Engineer: What is the target, and where is the site?

Analyst: It is SsrA-binding protein from Verrucomicrobiales, or possibly one domain of it. The site is mainly helical, with neighbouring strand and loop residues. The structures and binding effects here may be plausible, but all are computed rather than measured.

Engineer: The target sequence is MSDEISKNRKARHEYHILETYEAGMELKGTEVKSIRAGKVNIADSFARVEKGQLFLYGCDIQPWETAGSWFQHQSRRPRRLLVHKSEILKLDLQTSQKGCTLVCLRMYWHNRKVKVEIGVAKGKTHTDKRHALKDQVEKREAQREMSRFNKGR

The starting design, a 71-residue minibinder, is GESLEEWARRERREIREIRKDLMEWLRRKRKKGKISAKQFKRFEKRVEEYMRDLEKELEEYVRRAEEEERQ

This is the structural model for those sequences.
């Protein structure tokens, strides 16, 4: 049984990931049900620091359907991400650097809560993508030997 | 249940903890060579401004709350 809900393979292809942060996500009950059913897509998602808070955009959570009813859902509504106060400034400082953005790398269960891994990401150039393909083989070997991401942040 | 004075003391303590965490994070990035000395100084200035703004907001709230208690 995997704790992983969704993984953003597009983001890892398109970006160098400089640093990662674990965040909670403020969700409606119907959204949690849809996530449990696997009806979520994070491929186009990104995060922004706005007015001292962190928000996830572009995350598609299909509406939870009940028998005999349909409702207009805001499947891609902005969702507040829950991090420590100091982490908000860390993210803001890093995204103030040119070419840096925040992407959602994966979504997973932790203690019956939905969590996301947010990456500080810098876009790859075309040349970087060719080198990254070669480096992916080497990186797989290095990642087997490296420690996991720090979950206590 | 918490008095304004108790609340303010707790908030001031939290502000100190936030500053400590931010400065430790900056020092680690500088030590590991992830940011230049110039970037460190720029980020340090931003941390100082942020912390000053937090303190200012807290003290303004306390002043306003004290005025309401007198009225």
């Amino acid at each position: 049984m995997s704790d992983e809900i969704s993984k953003n393979r597009k983001a890892r292809h398109e970006y160098h990931i400089l640093e990662t942060y674990e965040a909670g996500m403020e969700l409606k009950g119907t959204e949690v049900k849809s996530i449990r059913a696997g009806k979520v897509n994070i491929a186009d998602s990104f995060a922004r620091v706005e007015k001292g808070q962190l928000f996830l955009y572009g995350c598609d959570i299909q509406p939870w359907e009940t028998a005999g009813s349909w409702f207009q859902h805001q499947s891609r509504r902005p969702r507040r991400l829950l991090v420590h106060k100091s982490e908000i400034l860390k993210l803001d400082l890093q995204t103030s650097q040119k070419g840096c953005t925040l992407v959602c790398l994966r979504m997973y269960w932790h203690n019956r809560k939905v969590k996301v891994e947010i990456g500080v990401a810098k876009g790859k150039t075309h040349t970087d993508k060719r080198h990254a393909l070669k480096d992916q083989v080497e990186k797989r070997e290095a990642q087997r030997e490296m420690s996991r991401f720090n979950k206590g942040r | 249940g918490e008095s304004l004075e108790e609340w303010a003391r707790r908030e001031r303590r939290e502000i100190r903890e936030i500053r400590k965490d931010l400065m430790e994070w900056l020092r680690r990035k500088r030590k590991k060579g992830k940011i230049s000395a110039k970037q460190f100084k720029r980020f340090e200035k931003r941390v100082e401004e942020y912390m000053r703004d937090l303190e200012k907001e807290l003290e303004e709230y306390v002043r306003r709350a004290e005025e309401e208690e007198r009225q």

How do they meet?

Analyst: Two binder helices lie against the target's helix around Lys85 to Gln97. Binder positions 11 to 29 belong to the first helix, 35 to a loop, and 39 to 54 to the second. Every mutation is in the binder, and the contact partners I name are the target's.

Engineer: Ile15 has no steady contact, while Asp21 hydrogen-bonds to the target's Ser86 and forms a salt bridge with Lys90. Would Ile15Asn/Asp21Glu compromise the hold?

Analyst: Unlikely; the predicted hold tightens, and this becomes the working design. Glu21 keeps both bonds and packs against Lys90, perhaps through its extra reach. Asn15 grazes Lys85, and the binder's Trp25 loses a hydrogen bond to Glu19. Neither mutation can take sole credit.

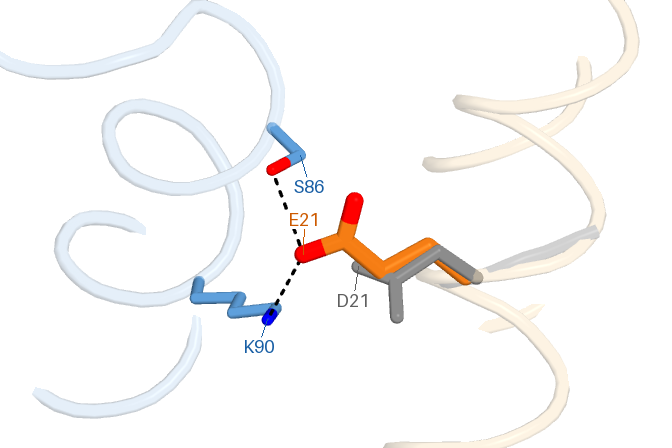
Asp21Glu by the target's Ser86 and Lys90, old binder overlaid on the new pose, with old side chains gray, new ones orange and target residues blue. Here and below, any dashes link polar atoms that lie close in one sampled model; the text follows the consensus of the predictions, so the two can differ.

Engineer: Leu22 rests on the target's Ser86, Leu89 and Lys90, Trp25 on Lys90, Leu93 and Gln94, and Ile35 brushes Gln97. Suppose Leu22His/Trp25Gln/Ile35Thr were introduced?

Analyst: Predicted binding weakens sharply, with no reliable pose. Polar replacements probably cover the target's exposed leucines poorly.

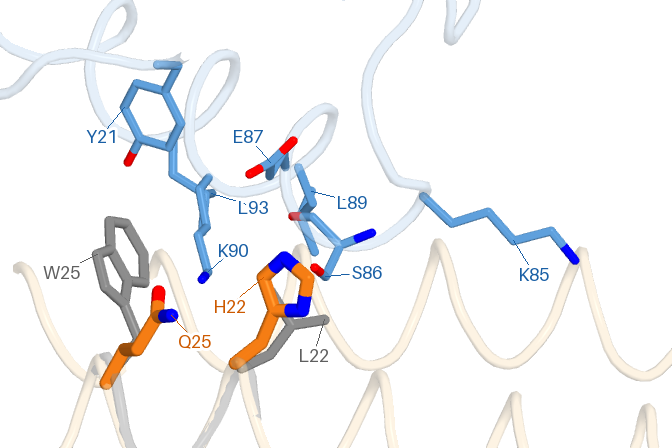
Leu22His/Trp25Gln on the earlier pose, near the target's Leu89, Lys90 and Leu93.

Engineer: Ile18 packs against the target's Lys85 and Ser86, Lys29 pairs with Glu19, and Lys45 has no steady partner. Which way would Ile18Ala/Lys29Arg/Lys45Arg move binding?

Analyst: It stays about level in the prediction, so the working design stands. Ala18 retains only Ser86, Arg29 trades the salt bridge for glancing contacts with Gln94 and Gln97, and Arg45 stays free. The binder's Asn15 gains a hydrogen bond to Lys85 and Tyr50 packs against that lysine, possibly offsetting the losses.

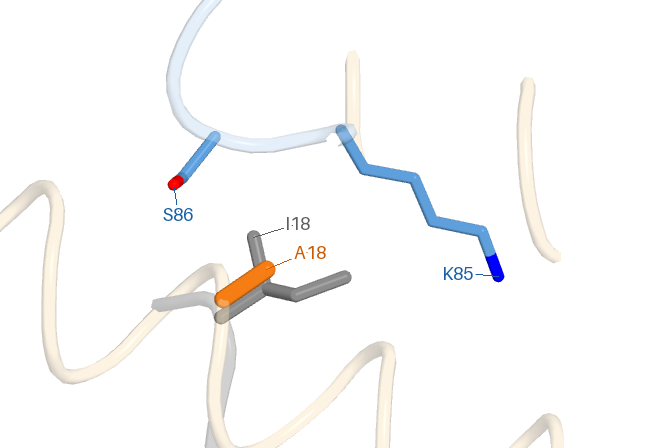
Ile18Ala beside the target's Lys85 and Ser86.

Engineer: Tyr50 covers the target's Leu89 and hydrogen-bonds to the Lys85 backbone, while Trp25 covers Leu93. Would Trp25Glu/Tyr50Thr loosen the hold?

Analyst: Yes, severely in the model, which finds no convincing placement. Losing both aromatic rings probably strips away much of the buried surface.

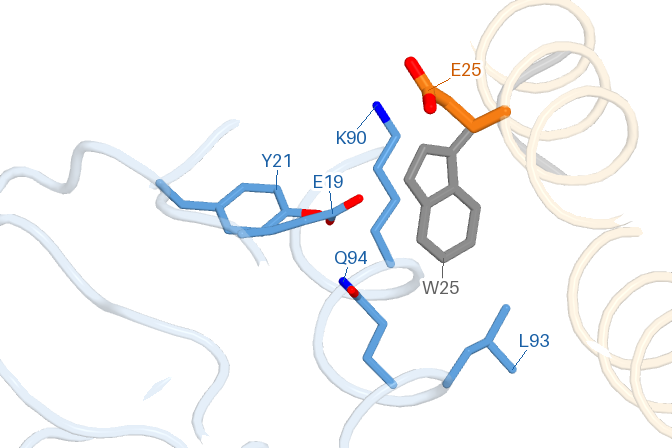
Trp25Glu on the earlier pose, near the target's Glu19, Lys90 and Leu93.

Engineer: Leu26 grazes the target's Leu93, Lys29 pairs with Glu19, and Ile35 brushes Gln97. What would happen with Leu26Asn/Lys29Ser/Ile35Val?

Analyst: Binding is expected to weaken greatly, and the pose becomes uncertain. These modest contacts hardly explain that; Asn26 might disturb the binder's own packing.

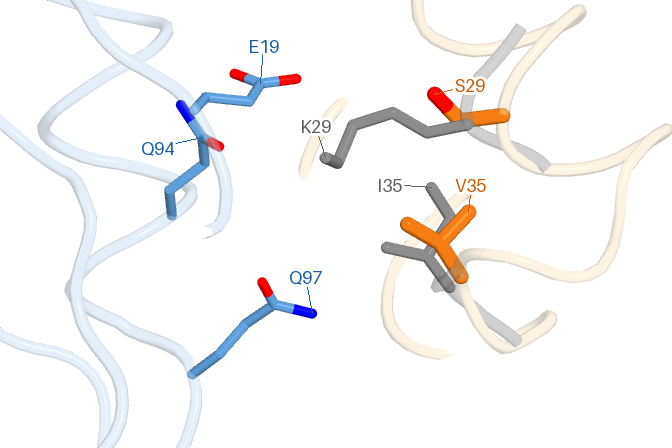
Lys29Ser/Ile35Val on the earlier pose, near the target's Glu19, Gln94 and Gln97.

Engineer: Phe43 lies against the target's Leu93 and Gln97, and Gln39 just reaches Gln97. Where would Gln39Met/Phe43Leu take binding?

Analyst: Far downward, by prediction. Met39 has no steady partner and Leu43 only skims Leu93 and Gln97. The binder's Leu22 also loses its packing on Ser86, and Val47 on Leu89, suggesting that the ring helps seat both helices.

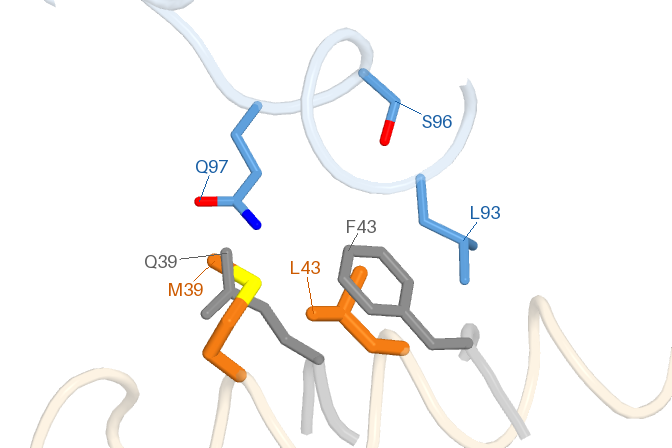
Gln39Met/Phe43Leu by the target's Leu93, Ser96 and Gln97.

Engineer: Ile18 and Glu21 both meet the target's Ser86, and Glu21 and Trp25 both meet Lys90. Would Ile18Glu/Glu21Lys/Trp25Tyr compromise the hold?

Analyst: Yes, the computed hold is far weaker, without a dependable pose. Lys21 would put like charge beside Lys90, though the other mutations may contribute.

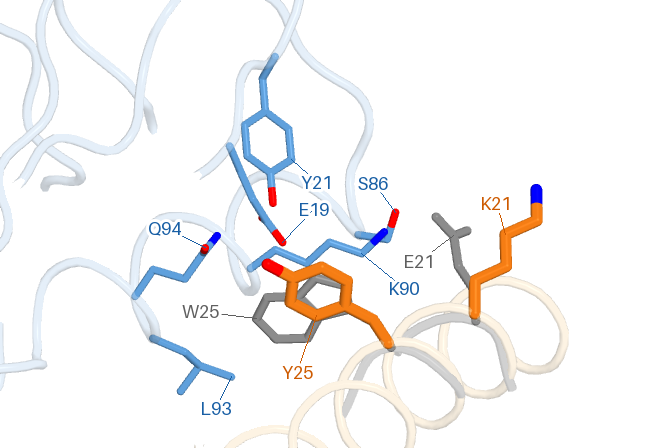
Glu21Lys/Trp25Tyr on the earlier pose, near the target's Ser86, Lys90 and Leu93.

Engineer: Glu11 grazes the target's Lys85, Ile18 packs on Lys85 and Ser86, and Ile35 brushes Gln97. Suppose we have Glu11Ser/Ile18Phe/Ile35Val?

Analyst: Predicted binding falls steeply, leaving the placement unresolved. Phenylalanine may crowd a position where alanine fits, but Ile35Val also recurs here.

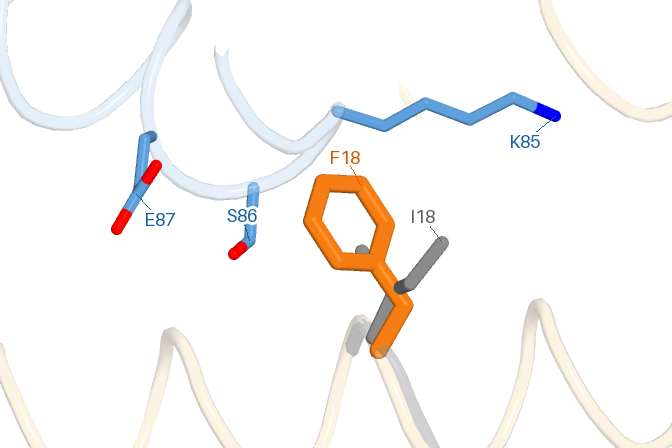
Ile18Phe on the earlier pose, near the target's Lys85, Ser86 and Glu87.

Engineer: Glu21 bonds to the target's Ser86 and Lys90, and Phe43 covers Leu93. In what direction would Glu21Asn/Phe43Pro move binding?

Analyst: Sharply downward in the model, with no trustworthy pose. Asparagine cannot form the salt bridge, and proline probably distorts the second helix besides removing the ring.

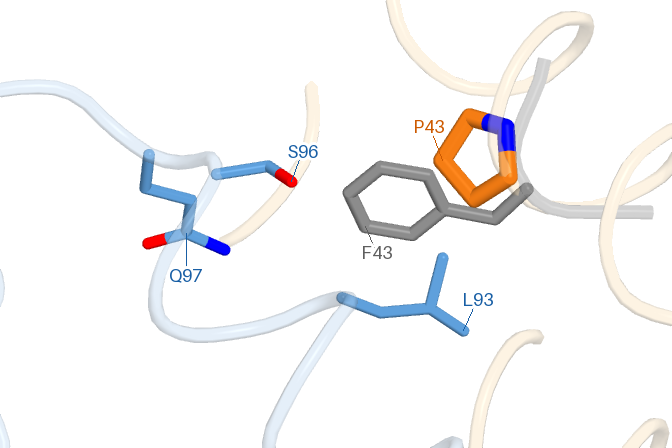
Phe43Pro by the target's Leu93, Ser96 and Gln97.

Engineer: Arg46 forms a salt bridge with the target's Asp92 and leans on Leu93, while Leu22 sits on Leu89. Would Leu22Met/Arg46Val weaken the hold?

Analyst: Yes, greatly, as predicted; no clear pose emerges. Valine lacks arginine's charge and reach, and flexible methionine may fit less snugly than leucine.

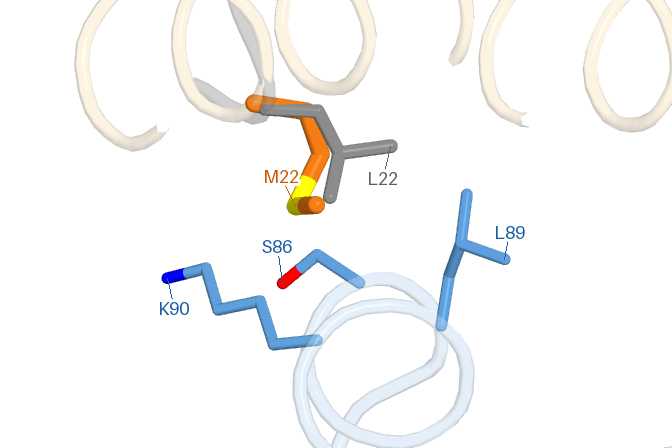
Leu22Met on the earlier pose, near the target's Ser86, Leu89 and Lys90.

Engineer: Trp25 packs on the target's Lys90, Leu93 and Gln94, Lys29 pairs with Glu19, and Val47 touches Leu89. What happens with Trp25Arg/Lys29Ser/Val47Ile?

Analyst: Modelled binding is much weaker and the arrangement uncertain. Arg25 would bring positive charge toward Lys90 in place of a broad ring, and Ser29 gives up a salt bridge.

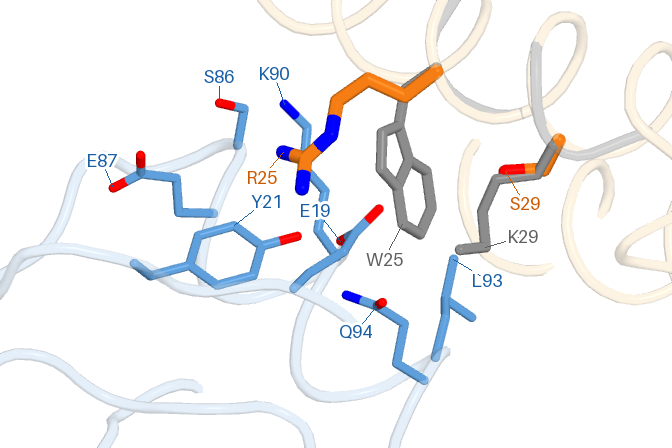
Trp25Arg/Lys29Ser on the earlier pose, near the target's Glu19, Lys90 and Leu93.

Engineer: Phe43 and Arg46 share the target's Leu93, Arg46 pairs with Asp92, and Lys29 with Glu19. Which way does Lys29Arg/Phe43Ser/Arg46Gly send binding?

Analyst: Far down in the prediction, with no settled pose. Arg29 appears in an earlier, neutral variant, so uncovering Leu93 and abandoning Asp92 are likelier causes.

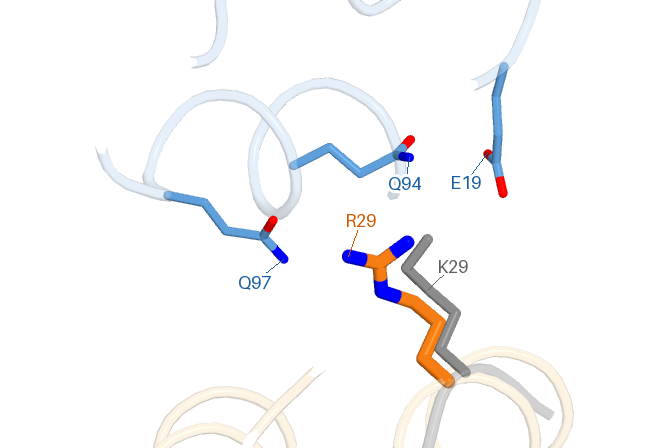
Lys29Arg by the target's Glu19, Gln94 and Gln97.

Engineer: Glu21 and Leu22 both meet the target's Ser86 and Lys90, and Gln39 grazes Gln97. Would Glu21Ile/Leu22Lys/Gln39Thr compromise the hold?

Analyst: Yes, the expected loss is large, and the placement is doubtful. Lys90 would lose its acidic partner and gain a positive neighbour on a greasy patch.

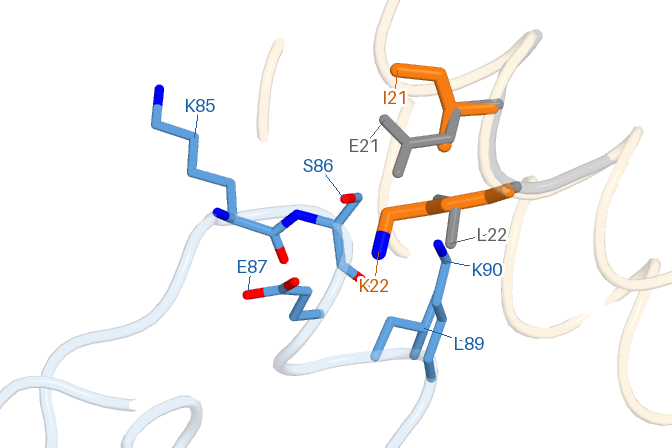
Glu21Ile/Leu22Lys on the earlier pose, near the target's Ser86, Leu89 and Lys90.

Engineer: Leu22, Val47 and Tyr50 all touch the target's Leu89. Suppose Leu22Trp/Val47Tyr/Tyr50Gln were introduced?

Analyst: Predicted binding deteriorates badly, without a credible pose. Two bulky rings probably overfill the space around Leu89, while Tyr50's cover disappears.

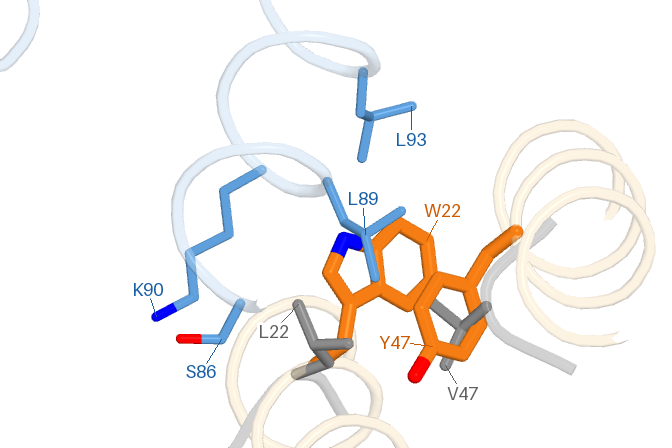
Leu22Trp/Val47Tyr by the target's Ser86, Leu89, Lys90 and Leu93.

Engineer: Glu11 grazes the target's Lys85, while Leu22 and Val47 flank Leu89. Where would Glu11Arg/Leu22Tyr/Val47Phe move binding?

Analyst: Steeply downward, as computed, with the pose unresolved. Crowding is again plausible, now with Tyr50 intact, and Arg11 may repel Lys85.

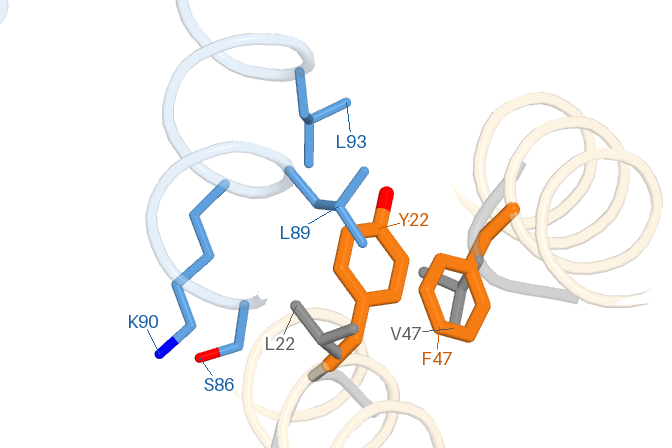
Leu22Tyr/Val47Phe by the target's Ser86, Leu89, Lys90 and Leu93.

Engineer: Ile18 and Tyr50 both meet the target's Lys85, and Glu21 pairs with Lys90. Would Ile18Phe/Glu21Arg/Tyr50Ser loosen the hold?

Analyst: Yes, drastically in the model, which gives no firm placement. Charge reversal beside Lys90, bulk at 18 or the shortened side chain at 50 could each be responsible.

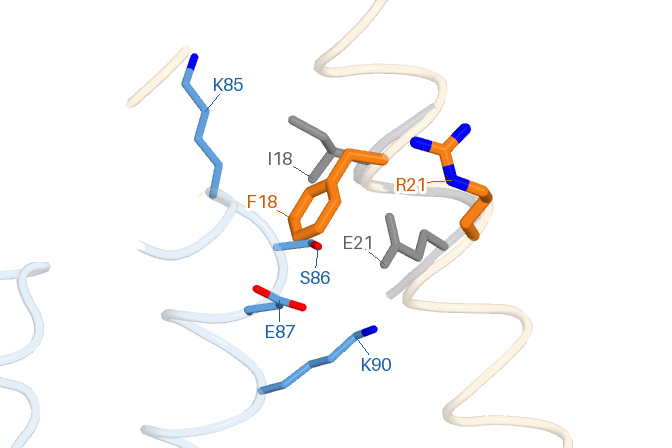
Ile18Phe/Glu21Arg on the earlier pose, near the target's Lys85, Ser86 and Lys90.

Engineer: Glu11 grazes the target's Lys85, Met23 has no steady contact, and Phe43 packs on Leu93 and Gln97. What would happen with Glu11Gln/Met23Arg/Phe43Tyr?

Analyst: Predicted binding improves, making this the working design. Gln11 still grazes Lys85, Arg23 stays free, and Tyr43 packs on Leu93 but no longer on Gln97. The binder's Tyr50 and Leu54 gain packing against Lys85. The second helix may sit better, though no single mutation can be credited.

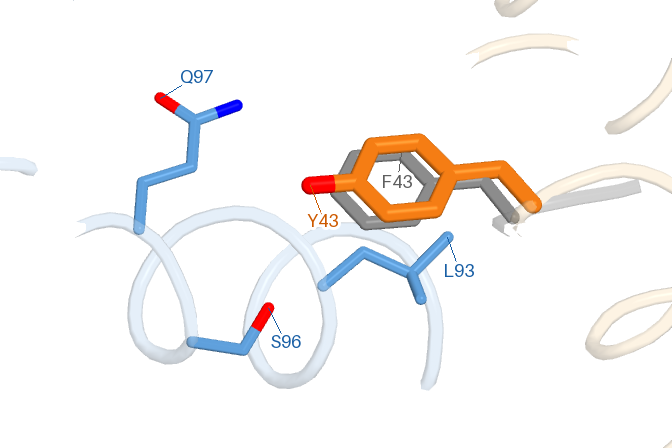
Phe43Tyr by the target's Leu93, Ser96 and Gln97.

Engineer: Glu21 still bonds to the target's Ser86 and Lys90, and Leu22 packs on those and Leu89. Which way would Glu21Asp/Leu22Met move binding?

Analyst: Far downward by prediction, with no reliable pose, although both mutations are conservative. Aspartate makes those bonds in the starting design, and Met22 features in an earlier large loss, so shape at 22 is the stronger suspect.

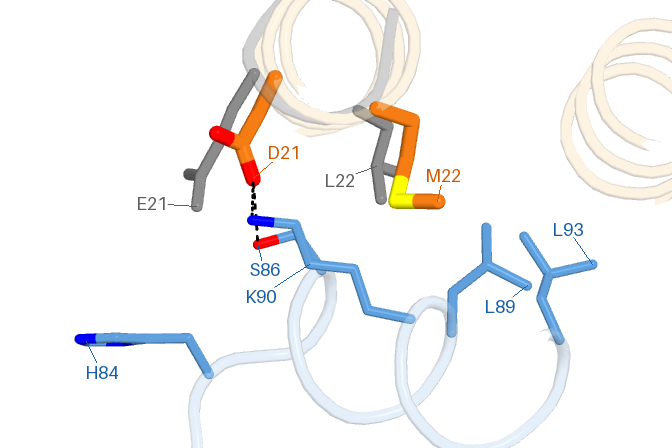
Glu21Asp/Leu22Met by the target's Ser86, Leu89 and Lys90.

Engineer: Leu22 and Tyr50 cover the target's Leu89, Tyr50 bonds to the Lys85 backbone, and Tyr50 and Leu54 pack on Lys85. Would Leu22Tyr/Tyr50Leu/Leu54Met compromise the hold?

Analyst: Yes, the modelled hold is far weaker and the pose uncertain. Leu50 has no hydroxyl for that bond, and Tyr22 may be too large.

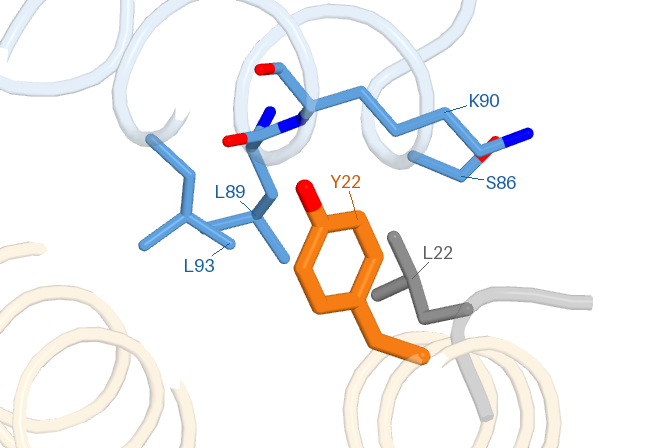
Leu22Tyr by the target's Ser86, Leu89, Lys90 and Leu93.

Engineer: Which design is best overall?

Analyst: The one carrying Glu11Gln/Ile15Asn/Asp21Glu/Met23Arg/Phe43Tyr. Its predicted binding is far better than the starting design's, and its interface is modelled with confidence. Its sequence is GESLEEWARRQRRENREIRKELREWLRRKRKKGKISAKQFKRYEKRVEEYMRDLEKELEEYVRRAEEEERQ

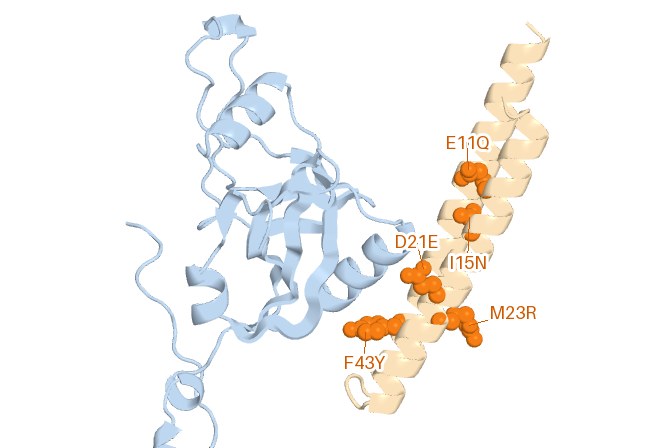
The final complex, target pale blue and binder pale orange, with side chains that differ from the start as orange spheres.

Engineer: What does this target want from a binder?

Analyst: The predictions favor closely fitted nonpolar cover over the target's Leu89, Leu93 and lysine stems. On the binder, that means leucine at 22, tryptophan at 25, an aromatic ring at 43, compact valine at 47, and tyrosine at 50, which also bonds to the Lys85 backbone. Ile18 and Leu54 add packing on Lys85, though alanine at 18 appears tolerable.

Around that patch, they favor complementary charges: binder Glu21 for the target's Lys90 and Ser86, Arg46 for Asp92 and, less strictly, Lys29 for Glu19. They disfavor positive charge facing Lys90, bulky rings at 18, 22 or 47, methionine at 22, loss of the aromatics, and proline or glycine in the second helix. Every variant combines mutations, so each preference at a single position remains an inference.